The target is a bacterial DUF5666 domain-containing protein.

Target sequence: MKRNFFVIQFLGIMMIHFLSSQSSAIMVGMGTEELTRESKVVIRGEVAEVEAQWSEDGKTIITRASIIITDVFKGETSSNMITVEYEGGEVGEIGYRISDVAPLKTGEEVILFLKSGKSKIEGDVHKIVGKAQGKYTIGNDEIARKCGFSVISGEDIIDNNIHVDKLIDKIRKVK

Starting nanobody, numbered sequentially along the chain: EVQLVESGGGLVQAGGSLRLSCVASGISIPNSRLAWYRQPPGNERDWVATIIQQYPIYADSVKGRFTVSRDNAKNTLYLQMNSLEPEDTATYYCWDRGSNIWGQGTLVTVSS

Modelled complex:
């Protein structure tokens, strides 16, 4: 293992305790206009599968999530299912957490701000714009929420705890 | 008006099976986003399974044991629950995201 582990969950692995990073990244706030402009694709969908594995070079854990698309607000997709890839996750009993990434969980309904990216495993994938800032989870109350980051500036331009219809309207108004 | 009526709950021993039904009216099942949730006693509602378009998806705790399906002719969503465990004890709800309408629920009790 050549990378730092953020979380060690077994006593035996804890004897080889690796450096951990902060639990939350400190960022400059990105408003909905900026997130939309930086994205090639903005979608609503549901997380179907999430699979973590070691990178090819063995240095980090890579998570791939399959998203079933229910709406597209910007851009085009060739399929109703896409792959989003991010660094971090758990393989077996070893966890690897990156502080500025919001993990995707099976069964979540999400709005994602996406760009094209190169997989660290194989193929073309999508990456989340603004990392944790580019992911909303939509609750049963139809409120879109994001978390997993702190901002040094621009908190007042961040749309959070916002009704999904209002968020979508803001996305669609971006020129 | 959207209405959802769950049925098929009951008492079953661990290792047993039940099939839940959710009969829908006011919506067409093929074009809807229906999900199964459950609320264990004294706890919050947890997501169980969803069928979206043609893709069933499941919570990790039920994957391999539960199967969600639909019958378009009967406008009905099903949840086949196999290899039931005591922790599956809950009130099971059908939910339509599009209308934000819940059914009244059906109680499933799994005894050890």
């Amino acid at each position: 293992m050549k990378r730092n582990f953020f979380v060690i969950q077994f006593l035996g692995i804890m004897m080889i305790h690796f450096l951990s990073s902060q639990s939350s990244a400190i960022m400059v706030g990105m408003g909905t206009e900026e997130l939309t402009r930086e994205s090639k694709v903005v979608i609503r969908g549901e997380v179907a599968e999430v699979e973590a594995q070691w990178s090819e070079d063995g240095k980090t854990i890579i998570t791939r999530a399959s998203i079933i698309i229910t709406d597209v607000f910007k851009g085009e997709t060739s399929s109703n299912m896409i792959t989003v890839e991010y660094e971090g996750g758990e393989v077996g009993e070893i966890g690897y957490r990156i502080s500025d990434v919001a993990p995707l969980k099976t069964g979540e309904e999400v709005i994602l701000f996406l760009k094209s990216g190169k997989s660290k495993i194989e193929g073309d994938v999508h990456k989340i714009v603004g990392k944790a800032q580019g992911k909303y989870t939509i609750g049963n109350d139809e409120i879109a929420r994001k978390c997993g980051f702190s901002v040094i500036s621009g908190e007042d331009i961040i749309d959070n705890n916002i009704h999904v219809d209002k968020l979508i309207d803001k996305i669609r108004k971006v020129k | 008006e959207v209405q959802l009526v769950e049925s098929g709950g009951g008492l079953v021993q661990a290792g047993g099976s039940l099939r839940l039904s959710c009969v829908a009216s006011g919506i067409s099942i093929p074009n809807s986003r229906l999900a199964w949730y459950r609320q264990p006693p004294g706890n919050e509602r947890d997501w169980v399974a969803t069928i979206i378009q043609q893709y069933p998806i499941y919570a990790d705790s039920v994957k391999g044991r539960f199967t969600v399906s639909r019958d378009n002719a009967k406008n009905t969503l099903y949840l086949q629950m196999n290899s039931l465990e005591p922790e599956d004890t809950a009130t099971y709800y059908c939910w339509d995201r599009g209308s934000n309408i819940w059914g009244q629920g059906t109680l499933v009790t799994v005894s050890s």

All structures and binding changes described here were predicted by computer, not measured in the lab.

## Design 1: I52V/Y55H/R97I

Judged against the starting nanobody, I52V/Y55H/R97I conferred diminished predicted binding. In the binder's CDR2, I52 had rested against target E46 and I68, and Y55 against I68 and M81. In CDR3, R97 had formed salt bridges with target E109 and E142. The swaps shrank both CDR2 side chains and removed a positive charge, any of which might have hurt. The variant could not be placed reliably on the target, and the starting nanobody remained the parent sequence.

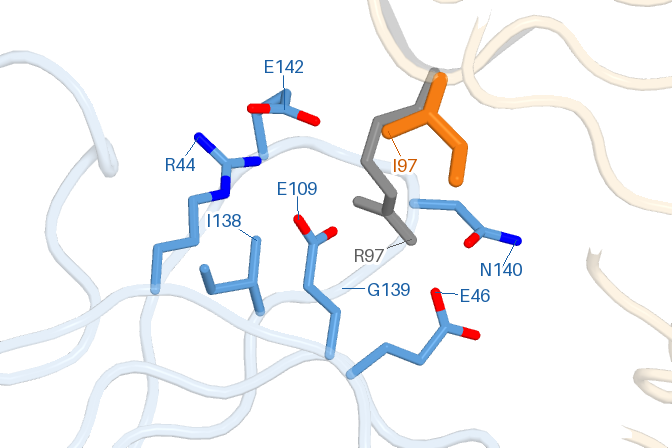
R97I overlaid on the earlier pose near target R44, E46, E109 and E142, with the old side chain gray, the new one orange and target residues blue. The close-ups each come from a single predicted structure, whose polar contacts are dashed; some don't hold up in repeat predictions, and the text doesn't count them.

## Design 2: I57Y

Going by the model, I57Y probably left the binder holding the target less tightly. I57, in CDR2, had nestled against E46 and A48 on a target strand. With tyrosine there, no dependable complex emerged, perhaps because the long aromatic side chain did not fit where a compact aliphatic one had. Isoleucine stayed.

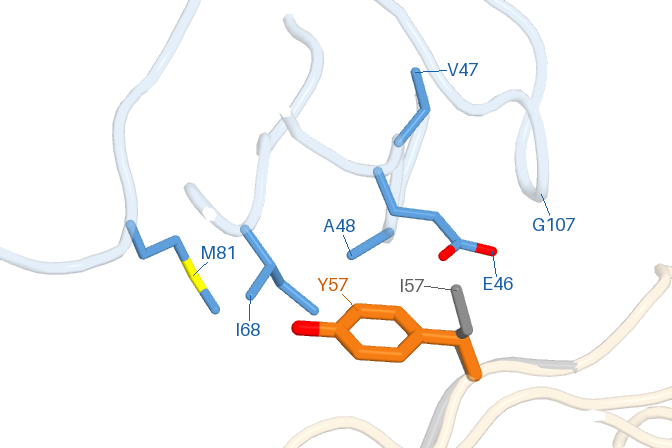
I57Y overlaid on the earlier pose beside target E46, A48 and I68.

## Design 3: R33K/I52M/I57M

Against the parent sequence, R33K/I52M/I57M likely lost on predicted binding. R33, in CDR1, had made salt bridges with target E46 and E109, while the isoleucines lay against E46, A48 and I68. The swaps preserved charge and hydrophobicity, yet the binding mode became uncertain. That suggests side-chain shape mattered, though no single swap could be blamed. None was kept.

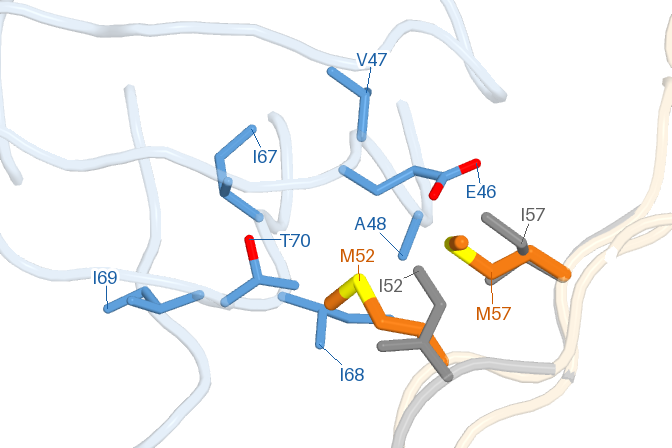
I52M and I57M overlaid on the earlier pose near target E46, A48 and I68.

## Design 4: P56I

The CDR2 swap P56I in the binder greatly strengthened predicted binding. Neither proline nor isoleucine made lasting contact with the target, so direct packing does not explain the gain. Elsewhere, binder N100 acquired a hydrogen bond to the backbone of target N140. Proline restricts the backbone, and replacing it between Y55 and I57 may have let the binder settle differently. This design became the parent sequence.

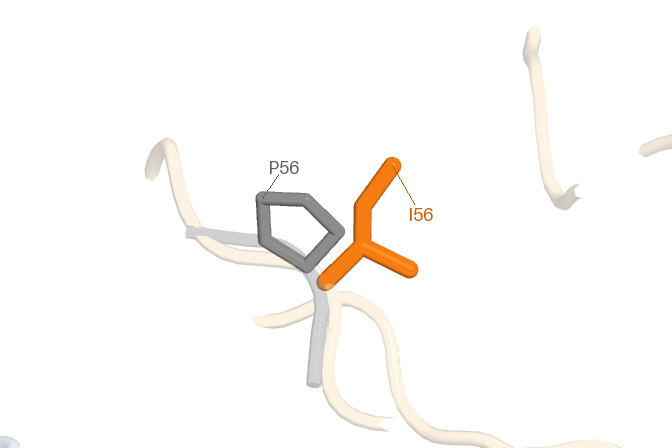
P56I, with no target residue close enough to be drawn.

## Design 5: Y55Q/I57W/N100R

Compared with the new parent sequence, Y55Q/I57W/N100R conferred sharply diminished binding in the model. Binder Y55 had leaned on target I68 and M81 and hydrogen-bonded to N80, I57 had met E46, A48 and I68, and N100 in CDR3 had hydrogen-bonded to E142 and the N140 backbone. Losing the ring at 55 or adding bulk at 57 or 100 could each have disrupted that fit. No trustworthy pose was found, and the swaps were dropped.

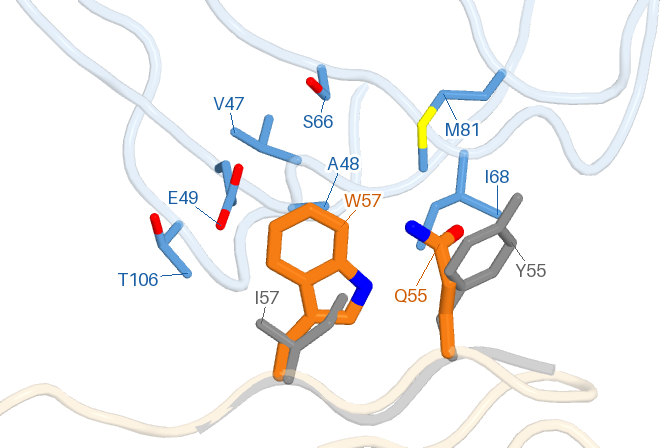
Y55Q and I57W overlaid on the earlier pose near target A48, I68 and M81.

## Design 6: Q53Y

Q53Y probably left the binder gripping the target about as tightly, according to the prediction. Q53, in CDR2, had hydrogen-bonded to target N80 and the backbone of I69. Tyrosine kept the backbone bond and exchanged the other for packing against I68 and N80. The gain and loss may have roughly cancelled, and the parent sequence kept its glutamine.

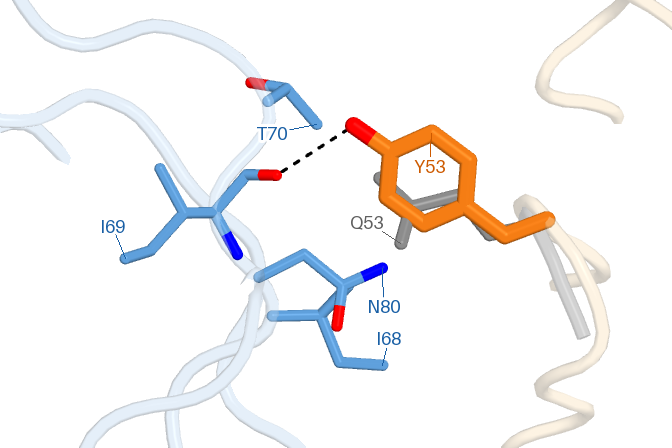
Q53Y beside target I68, I69, T70 and N80.

## Design 7: S28T/Q53N/I57V

Against the parent sequence, S28T/Q53N/I57V likely tied on computed binding. Position 28, in CDR1, had no persistent target contact with either side chain. The shorter N53 gave up the hydrogen bonds to target I69 and N80, while V57 still reached A48 but no longer E46 or I68. The lost contacts do not explain a tie, but trimming these side chains seemed tolerable in this combination. The swaps were not carried forward.

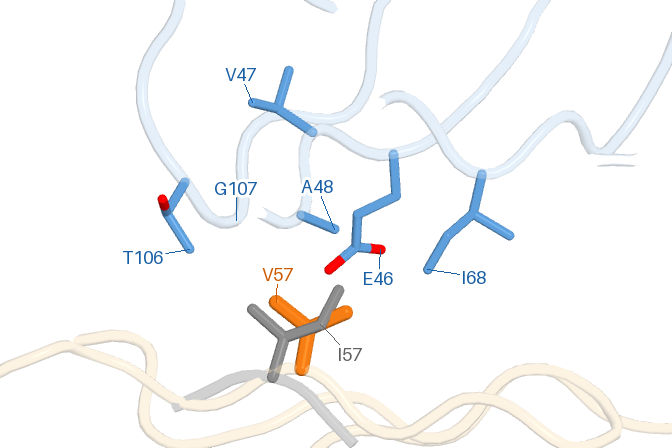
I57V near target E46, A48 and I68.

## Design 8: R97Y

In the binder's CDR3, R97Y greatly weakened predicted binding. R97 had formed a salt bridge with target E109 and a hydrogen bond to the G139 backbone, despite lying near the positively charged R44. The tyrosine variant had no convincing placement on the target. Pairing with an acidic residue was apparently worth more than relief from a nearby like charge, and arginine stayed.

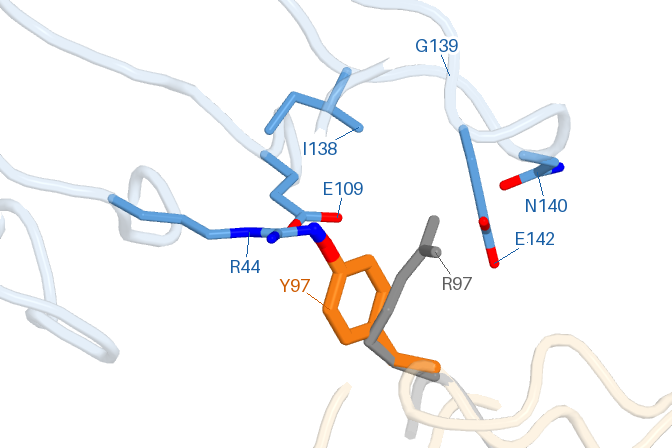
R97Y near target R44, E109, G139 and E142.

## Design 9: P30S/Q54E/W95Q

Judged against the parent sequence, P30S/Q54E/W95Q conferred improved predicted binding. Position 30 in CDR1 made no stable contact before or after, and position 54 in CDR2 went from none to just grazing target N80. In CDR3, W95 had pressed against target N140, which glutamine only brushed.

A clearer change appeared at binder R97, which now packed against target E46, formed a salt bridge with it and no longer sat close to R44. That friendlier electrostatic setting may explain the gain, although it cannot be assigned to any one swap. All three entered the parent sequence.

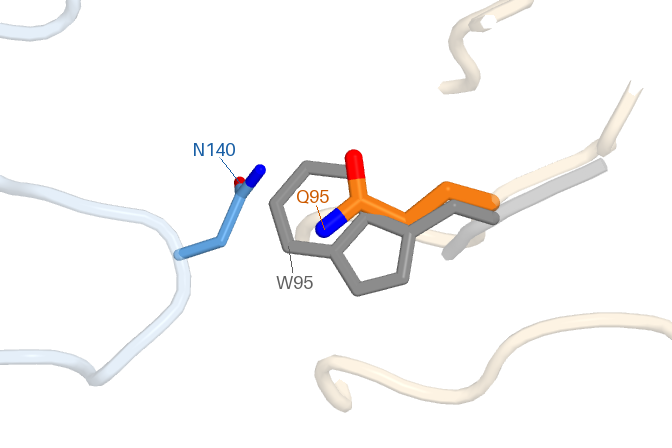
W95Q beside target N140.

## Design 10: R33K

In the model, R33K probably left the binder holding the target far less tightly. Like arginine, lysine at this CDR1 position formed salt bridges with target E46 and E109 and lay near R44. It also packed against E46, while binder R97 lost its own packing there and I52 picked up contact with target T70.

These modest shifts do not fully account for so large a drop. Positive charge alone seemed insufficient, perhaps because arginine's broad guanidinium group spans the glutamates with better geometry than lysine's amine. R33 was retained.

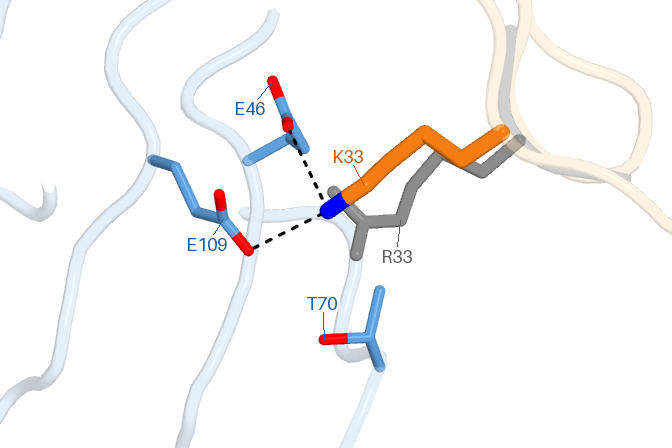
R33K among target E46, T70 and E109.

## Design 11: R97N

Against the parent sequence, R97N likely lost heavily on predicted binding. Binder R97 had been lying against target E46 and pairing with its charge. Asparagine is short and neutral, so it cannot form that salt bridge, and the model could not settle on a complex. Together with R97Y, this pointed to a need for a long, positive side chain here. The swap was discarded.

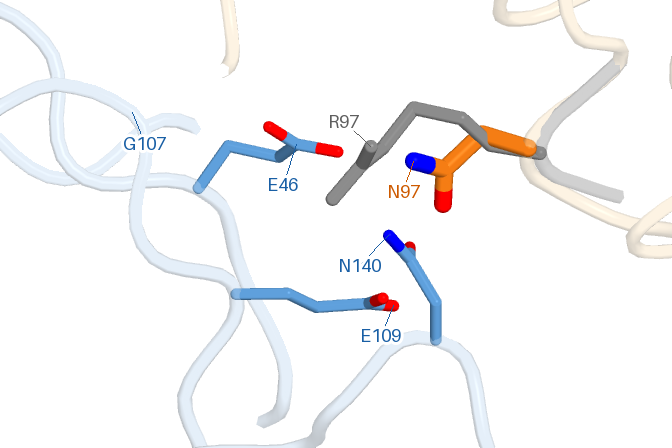
R97N overlaid on the earlier pose near target E46, E109 and N140.

## Design 12: Q53Y

The CDR2 swap Q53Y, now in a binder carrying P30S/Q54E/W95Q, strengthened predicted binding. As before, tyrosine preserved the hydrogen bond to the target's I69 backbone and replaced the one to N80 with packing against I68 and N80. This time, binder R33 also gained contact with target T70.

The same local exchange had only tied in design 6, so its value appeared to depend on the surrounding sequence, possibly through a small shift in how the binder sat. Y53 joined the parent sequence.

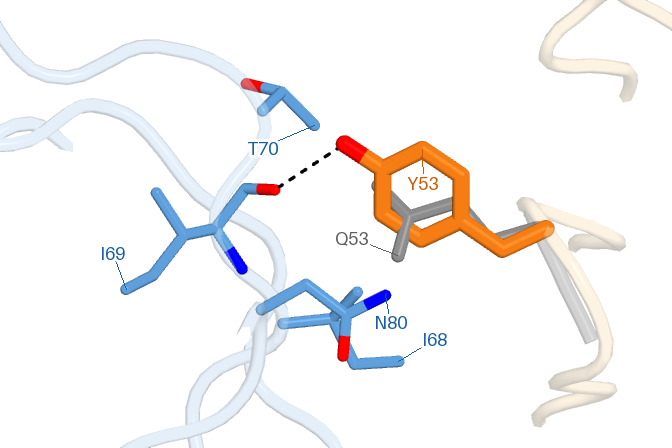
Q53Y alongside target I68, I69, T70 and N80.

## Design 13: E54N

Set beside the parent sequence, E54N conferred essentially no change in predicted binding. Neither side chain at this CDR2 position engaged the target consistently. The negative charge therefore seemed dispensable in this background, but with nothing gained, E54 stayed.

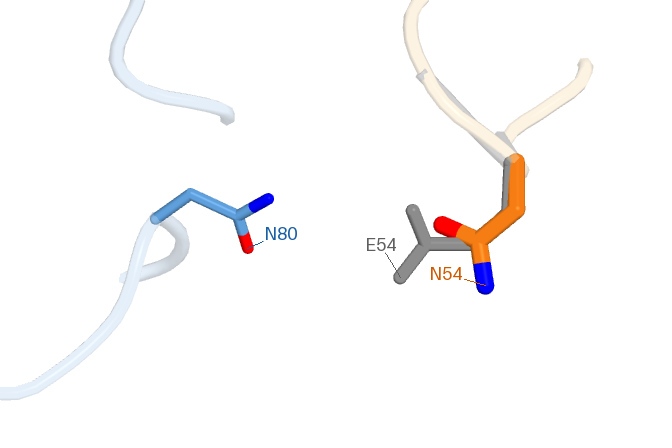
E54N near target N80.

## Design 14: T50P/I57M/N100T

T50P/I57M/N100T probably left the binder attached far less tightly, as modelled. T50, in CDR2, had only skimmed target E46, while I57 lay against A48 and I68, and N100 hydrogen-bonded to E142 and the N140 backbone. Proline might have distorted the backbone, methionine might have fitted poorly, or threonine might have fallen short of asparagine's partners. With simultaneous swaps and an uncertain pose, these causes could not be separated. None of the swaps was adopted.

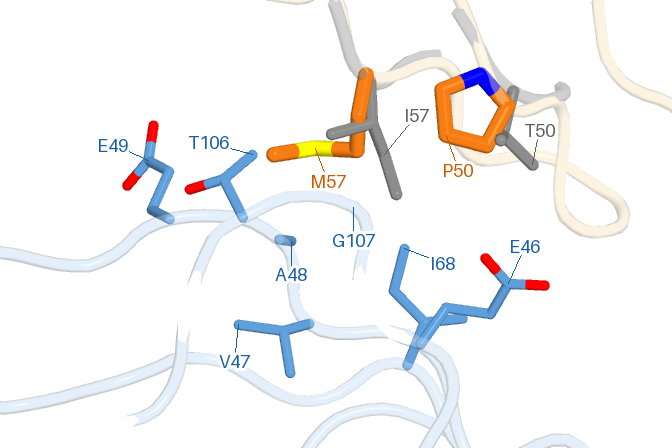
T50P and I57M overlaid on the earlier pose near target E46, A48 and I68.

## Design 15: Y55R

Against the parent sequence, Y55R likely lost by a wide margin on computed binding. Binder Y55 had covered the hydrophobic target residues I68 and M81 while hydrogen-bonding to N80. Arginine can donate hydrogen bonds too, but its flexible, charged side chain was presumably a poor substitute for a ring on this greasy patch. No reliable binding mode emerged, and tyrosine stayed.

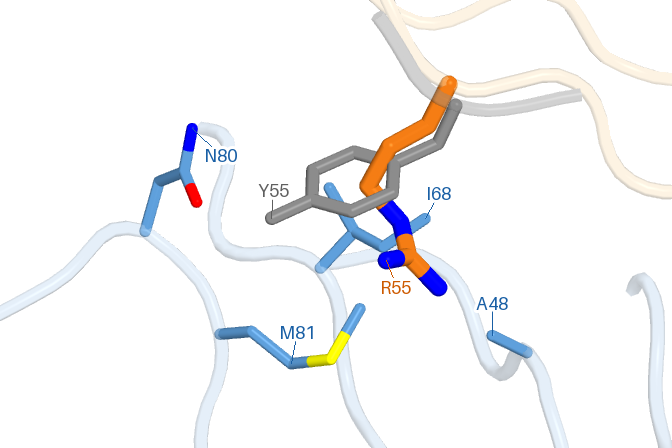
Y55R overlaid on the earlier pose near target I68, N80 and M81.

## The resulting nanobody

Design 12 was the best overall. It carried P30S/Q53Y/Q54E/P56I/W95Q, had a confidently modelled interface and was predicted to bind far better than the starting nanobody.

Final sequence: EVQLVESGGGLVQAGGSLRLSCVASGISISNSRLAWYRQPPGNERDWVATIIYEYIIYADSVKGRFTVSRDNAKNTLYLQMNSLEPEDTATYYCQDRGSNIWGQGTLVTVSS

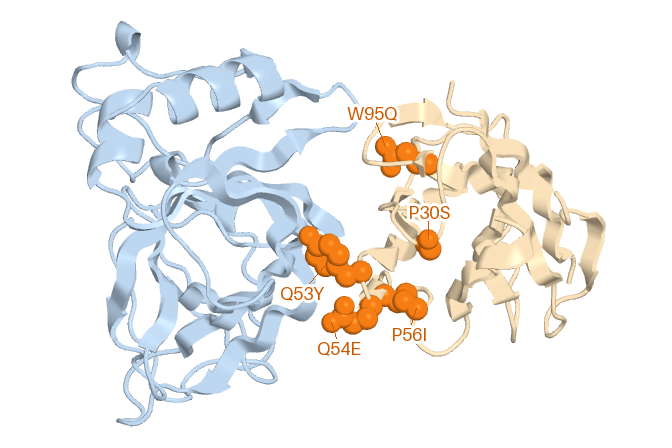
The whole final complex, with the target pale blue, the binder pale orange and side chains that differ from the start as orange spheres.

## What this target wants

The predictions favored arginine at binder positions 33 and 97, facing the target's acidic patch. In the final complex, R33 paired with E46 and E109, and R97 with E46. Beside them, the model favored hydrophobic and aromatic CDR2 side chains around target I68: isoleucines at 52 and 57, and tyrosines at 53 and 55 that combined packing with hydrogen bonds to the I69 backbone and N80, respectively.

Binder Y37, N100 and W102 engaged target N140, N100 also reached E142, and W47 lay against T106 and G107, though none of these positions was tested alone. Away from direct contact, isoleucine was strongly favored over proline at 56, while 54 accepted glutamate or asparagine.

The predictions argued against lysine at 33, tyrosine or asparagine at 97, arginine at 55 and tyrosine at 57. Tryptophan and methionine at 57 also deserve caution, although they appeared only alongside other swaps. A swap that ties may be worth revisiting once the surrounding sequence changes, as Q53Y was.